# Nanobody variants against ribosomal protein uS4B

The target is small ribosomal subunit protein uS4B from Clostridium perfringens: MAKMMGPRFKMCRRLGLNVVGHPKAMKRADRGTSRADKKLSDYGIQLLEKQRLRAYYGVMERQFTRYVDQAFNSKEQPGEALLMILESRLDNMVYRMGFASSIRQARQMVNHGHFLVNGKKVNIPSFRLNIGDEVVLREKSRKTEMFVNNFKDSIGSEVPYVSKEEDNFKGIFTRKPKREEIPITIQEQLIVEFYSK

The starting nanobody, numbered sequentially along its chain: QVQLQESGGGLVQAGGSLRLSCAASGSISSIYFMGWYRQAPGKEREFVAGILTDGFTGYADSVKGRFTISRDNDTVYLQMNSLKPEDTAVYYCAALGPRGSAGGRSLAYWGQGTQVTVSS

Folding the sequences together gives this model.
Amino acid sequence: MAKMMGPRFKMCRRLGLNVVGHPKAMKRADRGTSRADKKLSDYGIQLLEKQRLRAYYGVMERQFTRYVDQAFNSKEQPGEALLMILESRLDNMVYRMGFASSIRQARQMVNHGHFLVNGKKVNIPSFRLNIGDEVVLREKSRKTEMFVNNFKDSIGSEVPYVSKEEDNFKGIFTRKPKREEIPITIQEQLIVEFYSK
Amino acid sequence: QVQLQESGGGLVQAGGSLRLSCAASGSISSIYFMGWYRQAPGKEREFVAGILTDGFTGYADSVKGRFTISRDNDTVYLQMNSLKPEDTAVYYCAALGPRGSAGGRSLAYWGQGTQVTVSS
């Protein structure tokens, strides 16, 4: 008699393995059961995938939610649209173009005003690049050996939607990325589902 | 097919610790997510903690800083420290695969549950 007060809600639903090895019990559990049980089982994986994508790009939840809203209003698949928005951030593109060894370093470099976008200084990490935009390391910043070495050492290893002019310290966002070209292992559909509630 | 077997539940005084284990067997290469959920008397089952195949972890706000999820091969652990009476529940292990190539939902597997009781 260890049970105290309160009913044993949903005990039947959680017993998807009511009888281990019994075919019907296993079959029912595998198919997800009721709609409420399905939403519960997916929440954890959806939450973790969303948090993992946020952590990768270093984006706070408030800004991330705004990107999700934009993605849902897009004509593209929402998950792909979300990734396109995130990839287009200046701090991320500084990283993709090889000016920095991490997105965190890229963000610091942007905050400190080391870059020009189409000839104008931009120090906002969340600045959204358009296709065709050019990112240039400022001449004054080329005195920093680490910045120069990062850029030169990355020549030839860039993603397909970036081109680089080594002598000009220039990266170009040349076209819209295809999902498979973006070098992240994320199941973006889980994130779409998390926000579709 | 994946089978999940929980262990480590029991009775503990407030402020105490327990370590739950969940051993997975069968088609474990198809698992992307393993996690812990709990259901207190009179309440809905809720997410507690999870771990992805790359080692990324996440926690419900109510357990952050007190609980730690970890994995060693095919076994997932939940170290529960600074336990409170509000942590009293049946704790369930769950495992989910990735989304299918056609965008179908992941198969979900559940353990039988293990009782955790925290006395005041």

All structures and effects described here come from a prediction model, and real binding may differ.

1. Mutating binder Thr57 to Phe and Leu107 to Thr is predicted to destabilize the complex greatly relative to the starting design. In CDR2, Phe57 only grazes target Leu48, as threonine did, so the ring adds little. In CDR3, Thr107 meets target Arg31 in a shifted pose, where leucine had no steady partner. These contacts do not explain the loss.

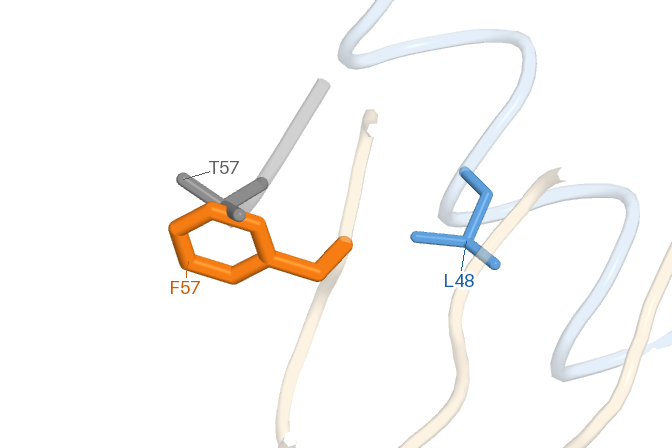
Thr57 to Phe beside target Leu48, with the old side chain gray, the new one orange and target residues blue. Throughout, dashed lines are the polar contacts of just the one model drawn; the text follows the consensus of the predictions, so the two can differ.

2. With Phe56 to Trp and Leu96 to Val, the variant scores far below the starting design, which remains the running best. Binder Phe56 in CDR2 lay against target Gln51, Arg52 and Ala55, and Leu96 in CDR3 against target Ile45. The model now finds no reliable placement. Tryptophan may be too bulky for that helical surface, or valine may fit Ile45 poorly.

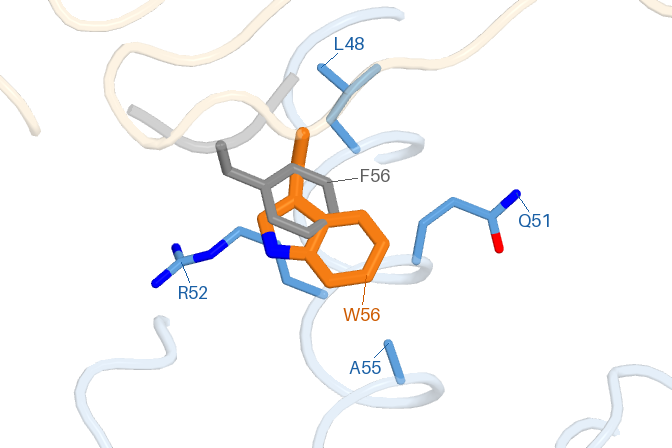
Phe56 to Trp with target Leu48, Gln51, Arg52 and Ala55.

3. Changing CDR2 Asp54 to Glu alone makes the nanobody much less likely to bind, by the model. The aspartate formed a salt bridge with target Arg52, and the variant cannot be placed with confidence. Glutamate keeps the charge but adds a methylene, which suggests that this pairing depends on the reach of the side chain as well as its charge.

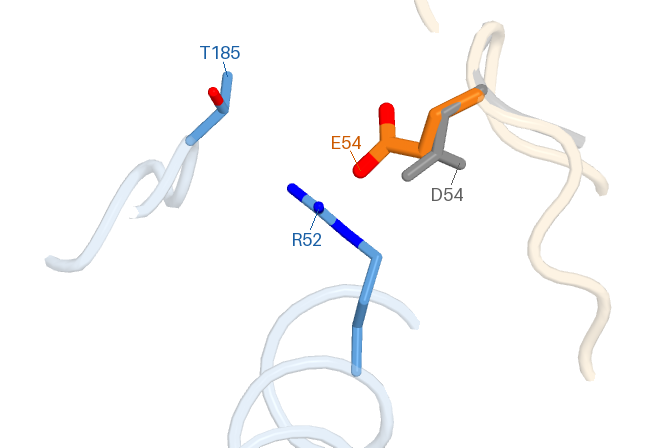
Asp54 to Glu, overlaid on the earlier pose, with target Arg52 and Thr185.

4. The CDR3 mutations Leu96 to Thr and Pro98 to Leu are predicted to stabilize the complex, and both enter the running best. Thr96 keeps the contact with target Ile45, while Leu98 rests against target Gln187, which proline only brushed. As the pose shifts, binder Arg105 reaches target Ile45 and Leu190, and binder Tyr37 hydrogen-bonds to the backbone of target Leu40. Binder Arg99 loses its links to target Gln187, Leu190 and Glu193. Removing proline may let the loop settle better, although either mutation could supply the gain.

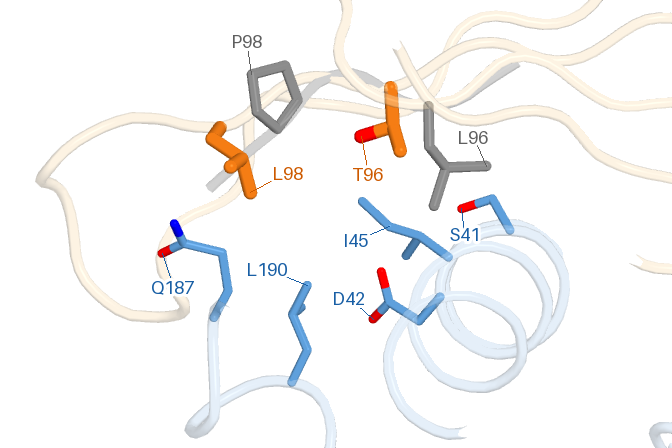
Leu96 to Thr and Pro98 to Leu near target Ile45, Gln187 and Leu190.

5. For Gly58 to Leu with Leu107 to Gly, the predicted effect is strongly negative. Binder Gly58 in CDR2 sat at the edge of target Leu48, Leu107 had no lasting contact, and the variant has no dependable pose. A side chain at position 58 may crowd the target helix, or glycine at 107 may loosen CDR3.

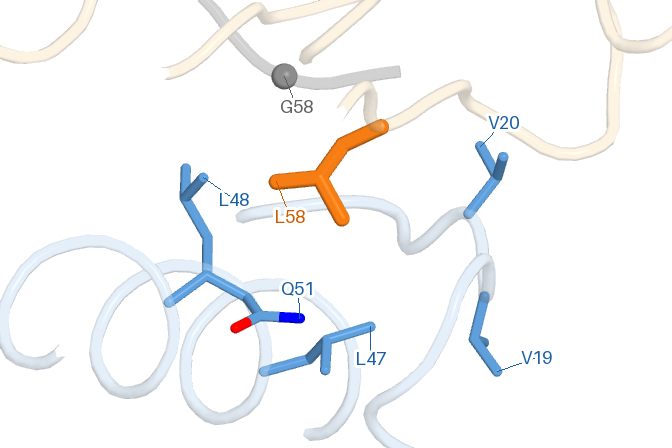
Gly58 to Leu near target Leu47, Leu48 and Gln51.

6. On its own, Tyr32 to Phe in CDR1 scores far below the running best. The binder's tyrosine lay against target Ile45 and Glu49 and hydrogen-bonded to Glu49 and Arg52. With phenylalanine, the model no longer settles on a binding arrangement. Only the hydroxyl has been removed, so its bonds to these charged residues appear central to the interface.

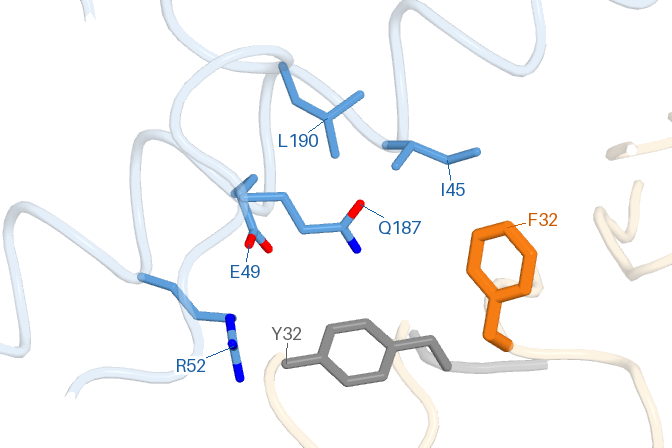
Tyr32 to Phe with target Ile45, Glu49 and Arg52.

7. Replacing binder Leu98 with Ser leaves predicted stability about the same, and the running best keeps leucine. Serine makes only glancing contact with target Gln187. In the shifted pose, binder Arg45 gains a salt bridge to target Asp37 and binder Arg99 regains its backbone hydrogen bond to Gln187. Binder Arg105 leaves target Ile45 and Leu190, but also escapes the like charge of Lys38. These exchanges may cancel, and leucine's bulk seems dispensable.

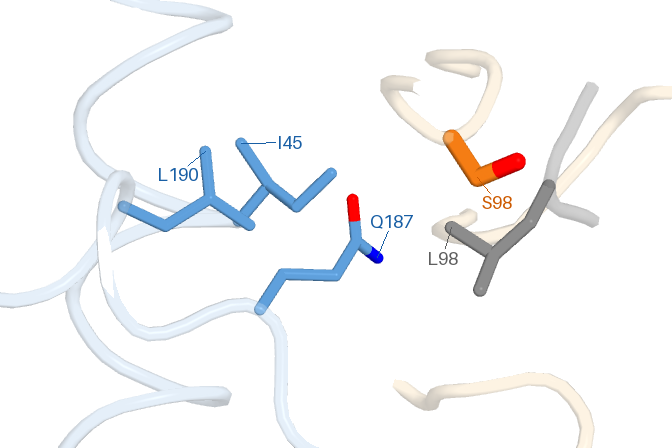
Leu98 to Ser with target Ile45, Gln187 and Leu190.

8. Phe56 to Leu together with Leu98 to Phe is predicted to destabilize the complex severely. The binder's contacts from position 56 to target Gln51, Arg52 and Ala55, and from 98 to target Gln187, give way to an uncertain pose. Leucine is hydrophobic but lacks a flat face to lay along the arginine. That may be the cost, though a ring at 98 could also interfere.

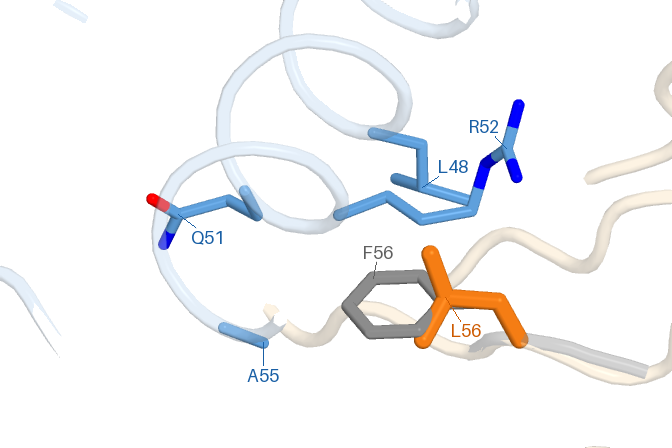
Phe56 to Leu, overlaid on the earlier pose, with target Gln51, Arg52 and Ala55.

9. A variant carrying Phe56 to Thr and Ala108 to Gln is far less likely to bind, by the model. It adopts a different pose, with Thr56 merely skimming target Leu48 and Gln51. In CDR3, Gln108 loses alanine's light contacts with target Arg31 and Ser41. Larger, aliphatic and small polar replacements of binder Phe56 have now all scored poorly, pointing to a preference for phenylalanine, though each came with another mutation.

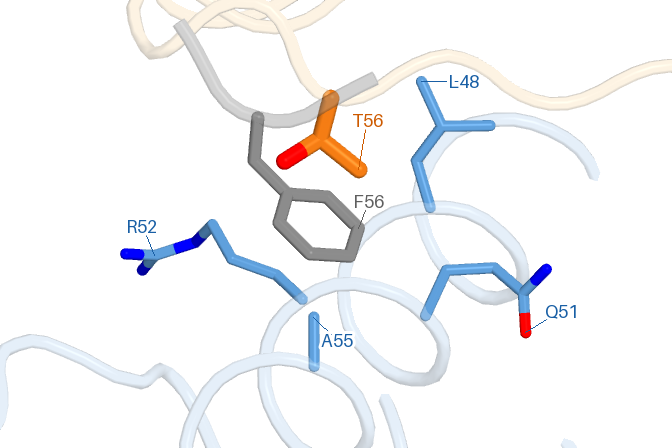
Phe56 to Thr with target Leu48, Gln51, Arg52 and Ala55.

10. The CDR2 pair Leu52 to Tyr and Gly58 to Ile has a large negative predicted effect. Binder Leu52 made hydrophobic contact with target Leu48, which Gly58 also approached, and the variant yields no trustworthy placement. Both mutations add volume around the same target leucine, so crowding is a plausible cause.

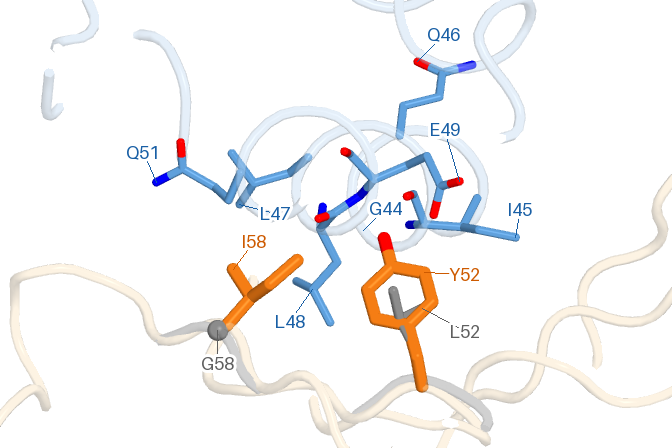
Leu52 to Tyr and Gly58 to Ile, overlaid on the earlier pose, near target Leu47, Leu48 and Gln51.

11. With Phe33 to Met and Ala108 to Ser, the variant scores above the running best and replaces it. Met33 in CDR1 covers target Gly44, Ile45 and Leu48 as phenylalanine did, perhaps fitting more easily through its flexibility. Ser108 turns light contacts into a hydrogen bond with target Ser41 and a backbone-to-backbone bond with Gly32. In the shifted pose, binder Ser106 bonds to target Asp42 and binder Gln112 meets target Lys27. Binder Arg105 lets go of target Asp42 and Ile45, and Tyr37 loses its bond to target Leu40. The new polar contacts may help, but neither mutation is tested alone.

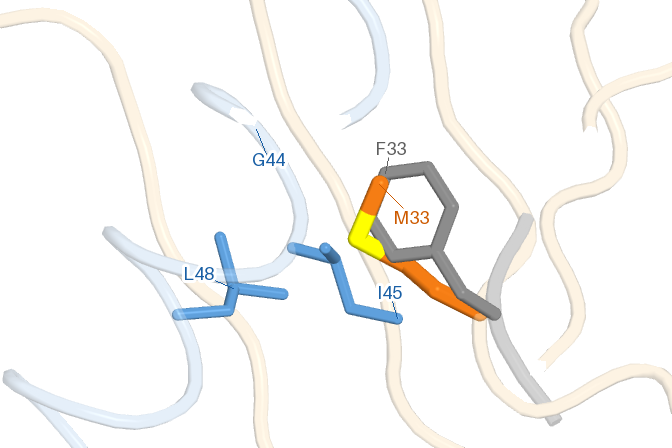
Phe33 to Met with target Gly44, Ile45 and Leu48, the earlier binder overlaid on the new pose.

12. Combining Leu52 to Glu with Gly58 to Phe is predicted to destabilize the complex sharply. Binder Leu52 lay against target Leu48 and Arg52, with Gly58 just reaching Leu48, and the new pose is unresolved. Glutamate might in principle pair with the arginine, but it would put a charge beside a hydrophobic leucine. Meanwhile, the ring at 58 may simply lack room.

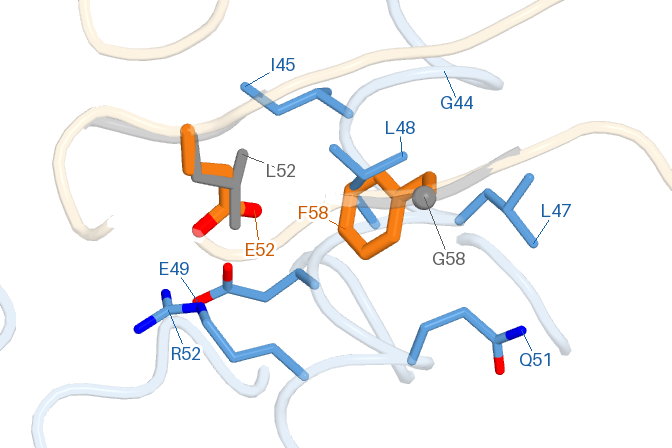
Leu52 to Glu and Gly58 to Phe, overlaid on the earlier pose, near target Leu48 and Arg52.

13. Leu52 to Phe with Gly58 to Arg scores below the running best. Both binder residues leave target Leu48 for another surface. Phe52 meets target Pro160, while Arg58 forms a salt bridge with target Glu158 and hydrogen-bonds to the backbone of Gly156, Glu158, Val159 and Val162. The move is consistent with a poor fit at the original site, and the new polar contacts evidently do not make up for leaving it.

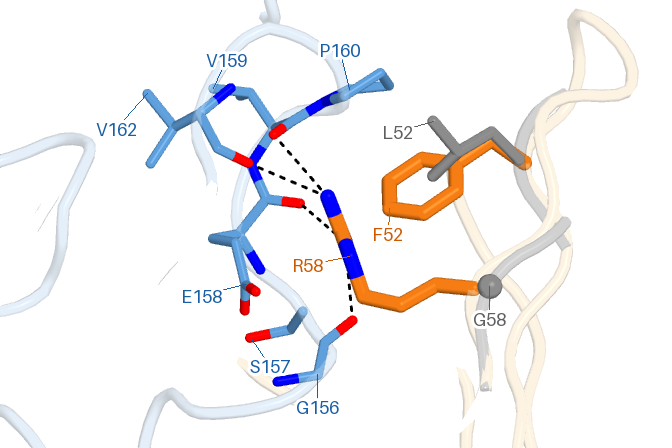
Gly58 to Arg and Leu52 to Phe near target Gly156, Glu158 and Pro160, the earlier binder overlaid on the new pose.

14. The predicted effect of Gly103 to Ser in CDR3 is neutral, and the mutation is not kept. Glycine had no steady partner, whereas serine touches target Gln189 and Glu193 and hydrogen-bonds to the latter. The pose shifts, parting binder Gln112 from target Lys27 and binder Arg105 from the like-charged target Lys38. The added hydrogen bond may do little more than replace one with water.

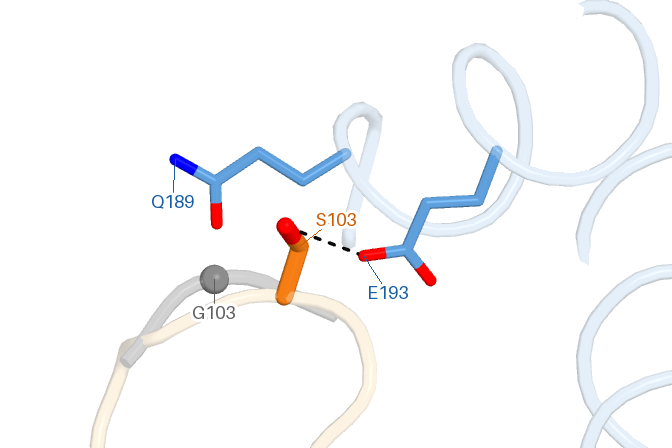
Gly103 to Ser with target Gln189 and Glu193.

15. Met33 to Ala plus Thr53 to Ser makes binding much less likely, by the model. Binder Met33 covered target Gly44, Ile45 and Leu48, while Thr53 in CDR2 had no persistent contact. No convincing pose remains. Alanine is probably too short to cover a patch that both phenylalanine and methionine reach, although an effect of Ser53 on loop shape cannot be excluded.

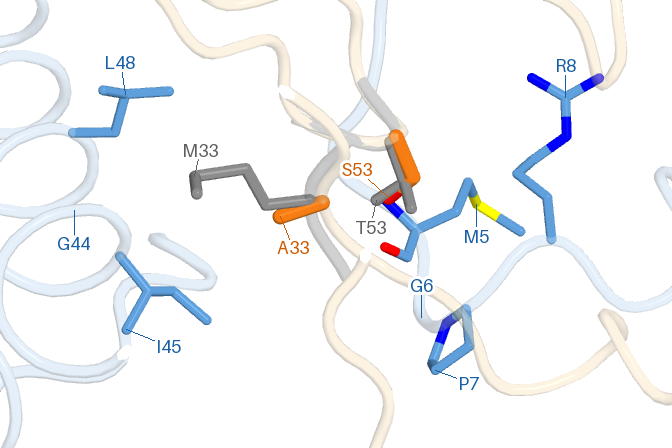
Met33 to Ala and Thr53 to Ser, overlaid on the earlier pose, with target Gly44, Ile45 and Leu48.

16. The single CDR3 mutation Gly100 to Arg is predicted to stabilize the complex and joins the running best. Neither glycine nor arginine touches the target consistently. The pose shifts so that binder framework Trp110 rests on target Ser41, while binder Gln112 leaves target Lys27. Direct contacts at position 100 do not explain the gain; replacing a flexible glycine may restrain the loop.

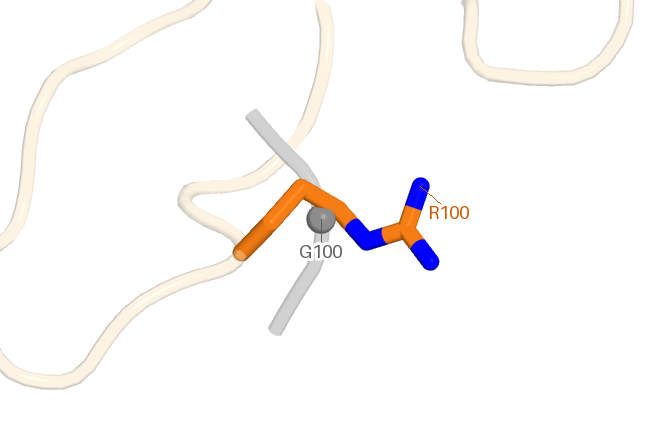
Gly100 to Arg, with no target residue near enough to be drawn.

17. Changing binder Leu98 to Ile scores about level with the running best, so leucine stays. With a shift in pose, the side chain trades target Gln187 for the hydrophobic Ile45 and Leu190. Those look like better partners, yet no benefit is predicted. Together with the serine variant, this suggests that position 98 tolerates quite different side chains.

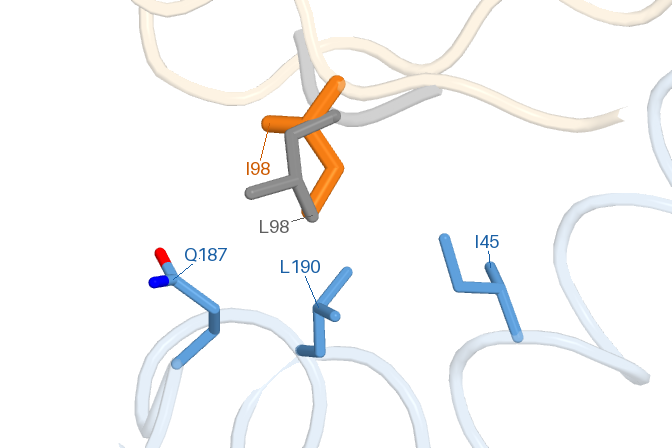
Leu98 to Ile with target Ile45, Gln187 and Leu190, the earlier binder overlaid on the new pose.

18. For Ile51 to Leu and Asp54 to Val in CDR2, the predicted effect is heavily negative. Leu51 grazes target Leu48 just as isoleucine did. Val54 still touches target Arg52 but cannot form aspartate's salt bridge, and binder Tyr37 gains contact with target Ser41 as the pose shifts. The lost bridge is the likelier cause, in keeping with the sensitivity seen with glutamate, though Leu51 may contribute.

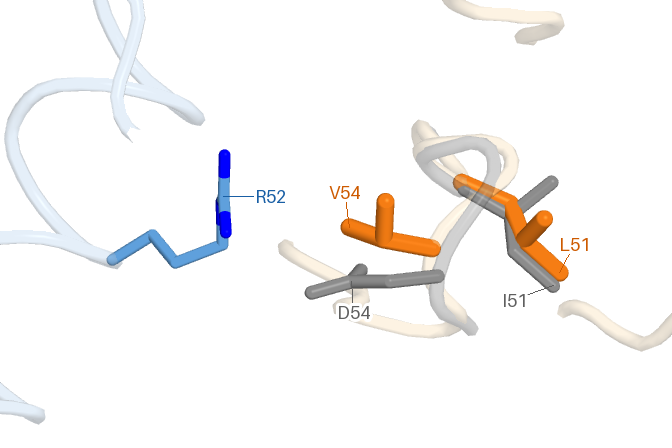
Asp54 to Val and Ile51 to Leu with target Arg52, the earlier binder overlaid on the new pose.

The best design overall is variant 16, which carries Phe33 to Met, Leu96 to Thr, Pro98 to Leu, Gly100 to Arg and Ala108 to Ser. It scores far above the starting nanobody, and its interface is predicted with confidence.

Its sequence is: QVQLQESGGGLVQAGGSLRLSCAASGSISSIYMMGWYRQAPGKEREFVAGILTDGFTGYADSVKGRFTISRDNDTVYLQMNSLKPEDTAVYYCAATGLRRSAGGRSLSYWGQGTQVTVSS

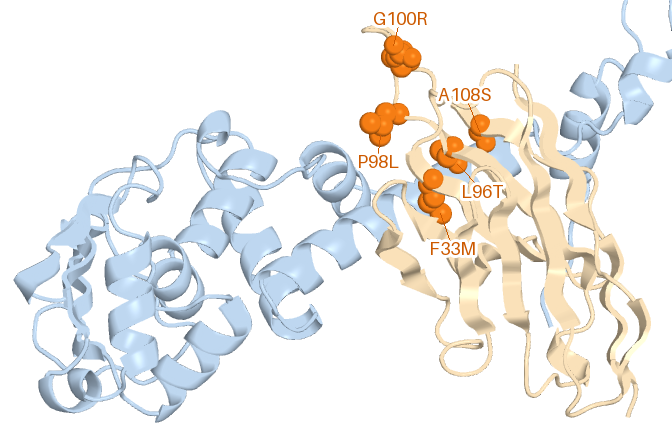
The final complex, with the target pale blue, the binder pale orange and the side chains that differ from the start shown as orange spheres.

The predictions favor a binder that covers the target's helical face from Leu40 to Ala55 and meets its charged residues precisely. The clearest requirements, each backed by a lone mutation, are binder Tyr32, with its hydroxyl bonding to target Glu49 and Arg52, and the short acidic Asp54, paired with the same arginine. Paired mutations also support Phe56 against target Gln51, Arg52 and Ala55, a substantial hydrophobic residue at 33 over target Gly44, Ile45 and Leu48, and Leu52 with Gly58 beside target Leu48.

In CDR3, the model favors a combination of Thr96 against target Ile45, small hydroxyl groups at 106 and 108 facing target Asp42 and Ser41, and arginine over glycine at 100. Binder Arg99 pairs with target Glu193, and position 98 accepts leucine, isoleucine or serine. The framework completes the predicted interface, with binder Tyr37 and Arg45 on target Leu40, Arg45 also paired with target Asp37, Phe47 on target Tyr43, Gly44, Leu47 and Leu48, and Trp110 on target Gly32, Asp37 and Ser41, although none of these framework residues is varied.

The predictions argue against removing the Tyr32 hydroxyl, lengthening or neutralizing Asp54, replacing Phe56, shrinking position 33 to alanine, or adding bulk at 52 and 58.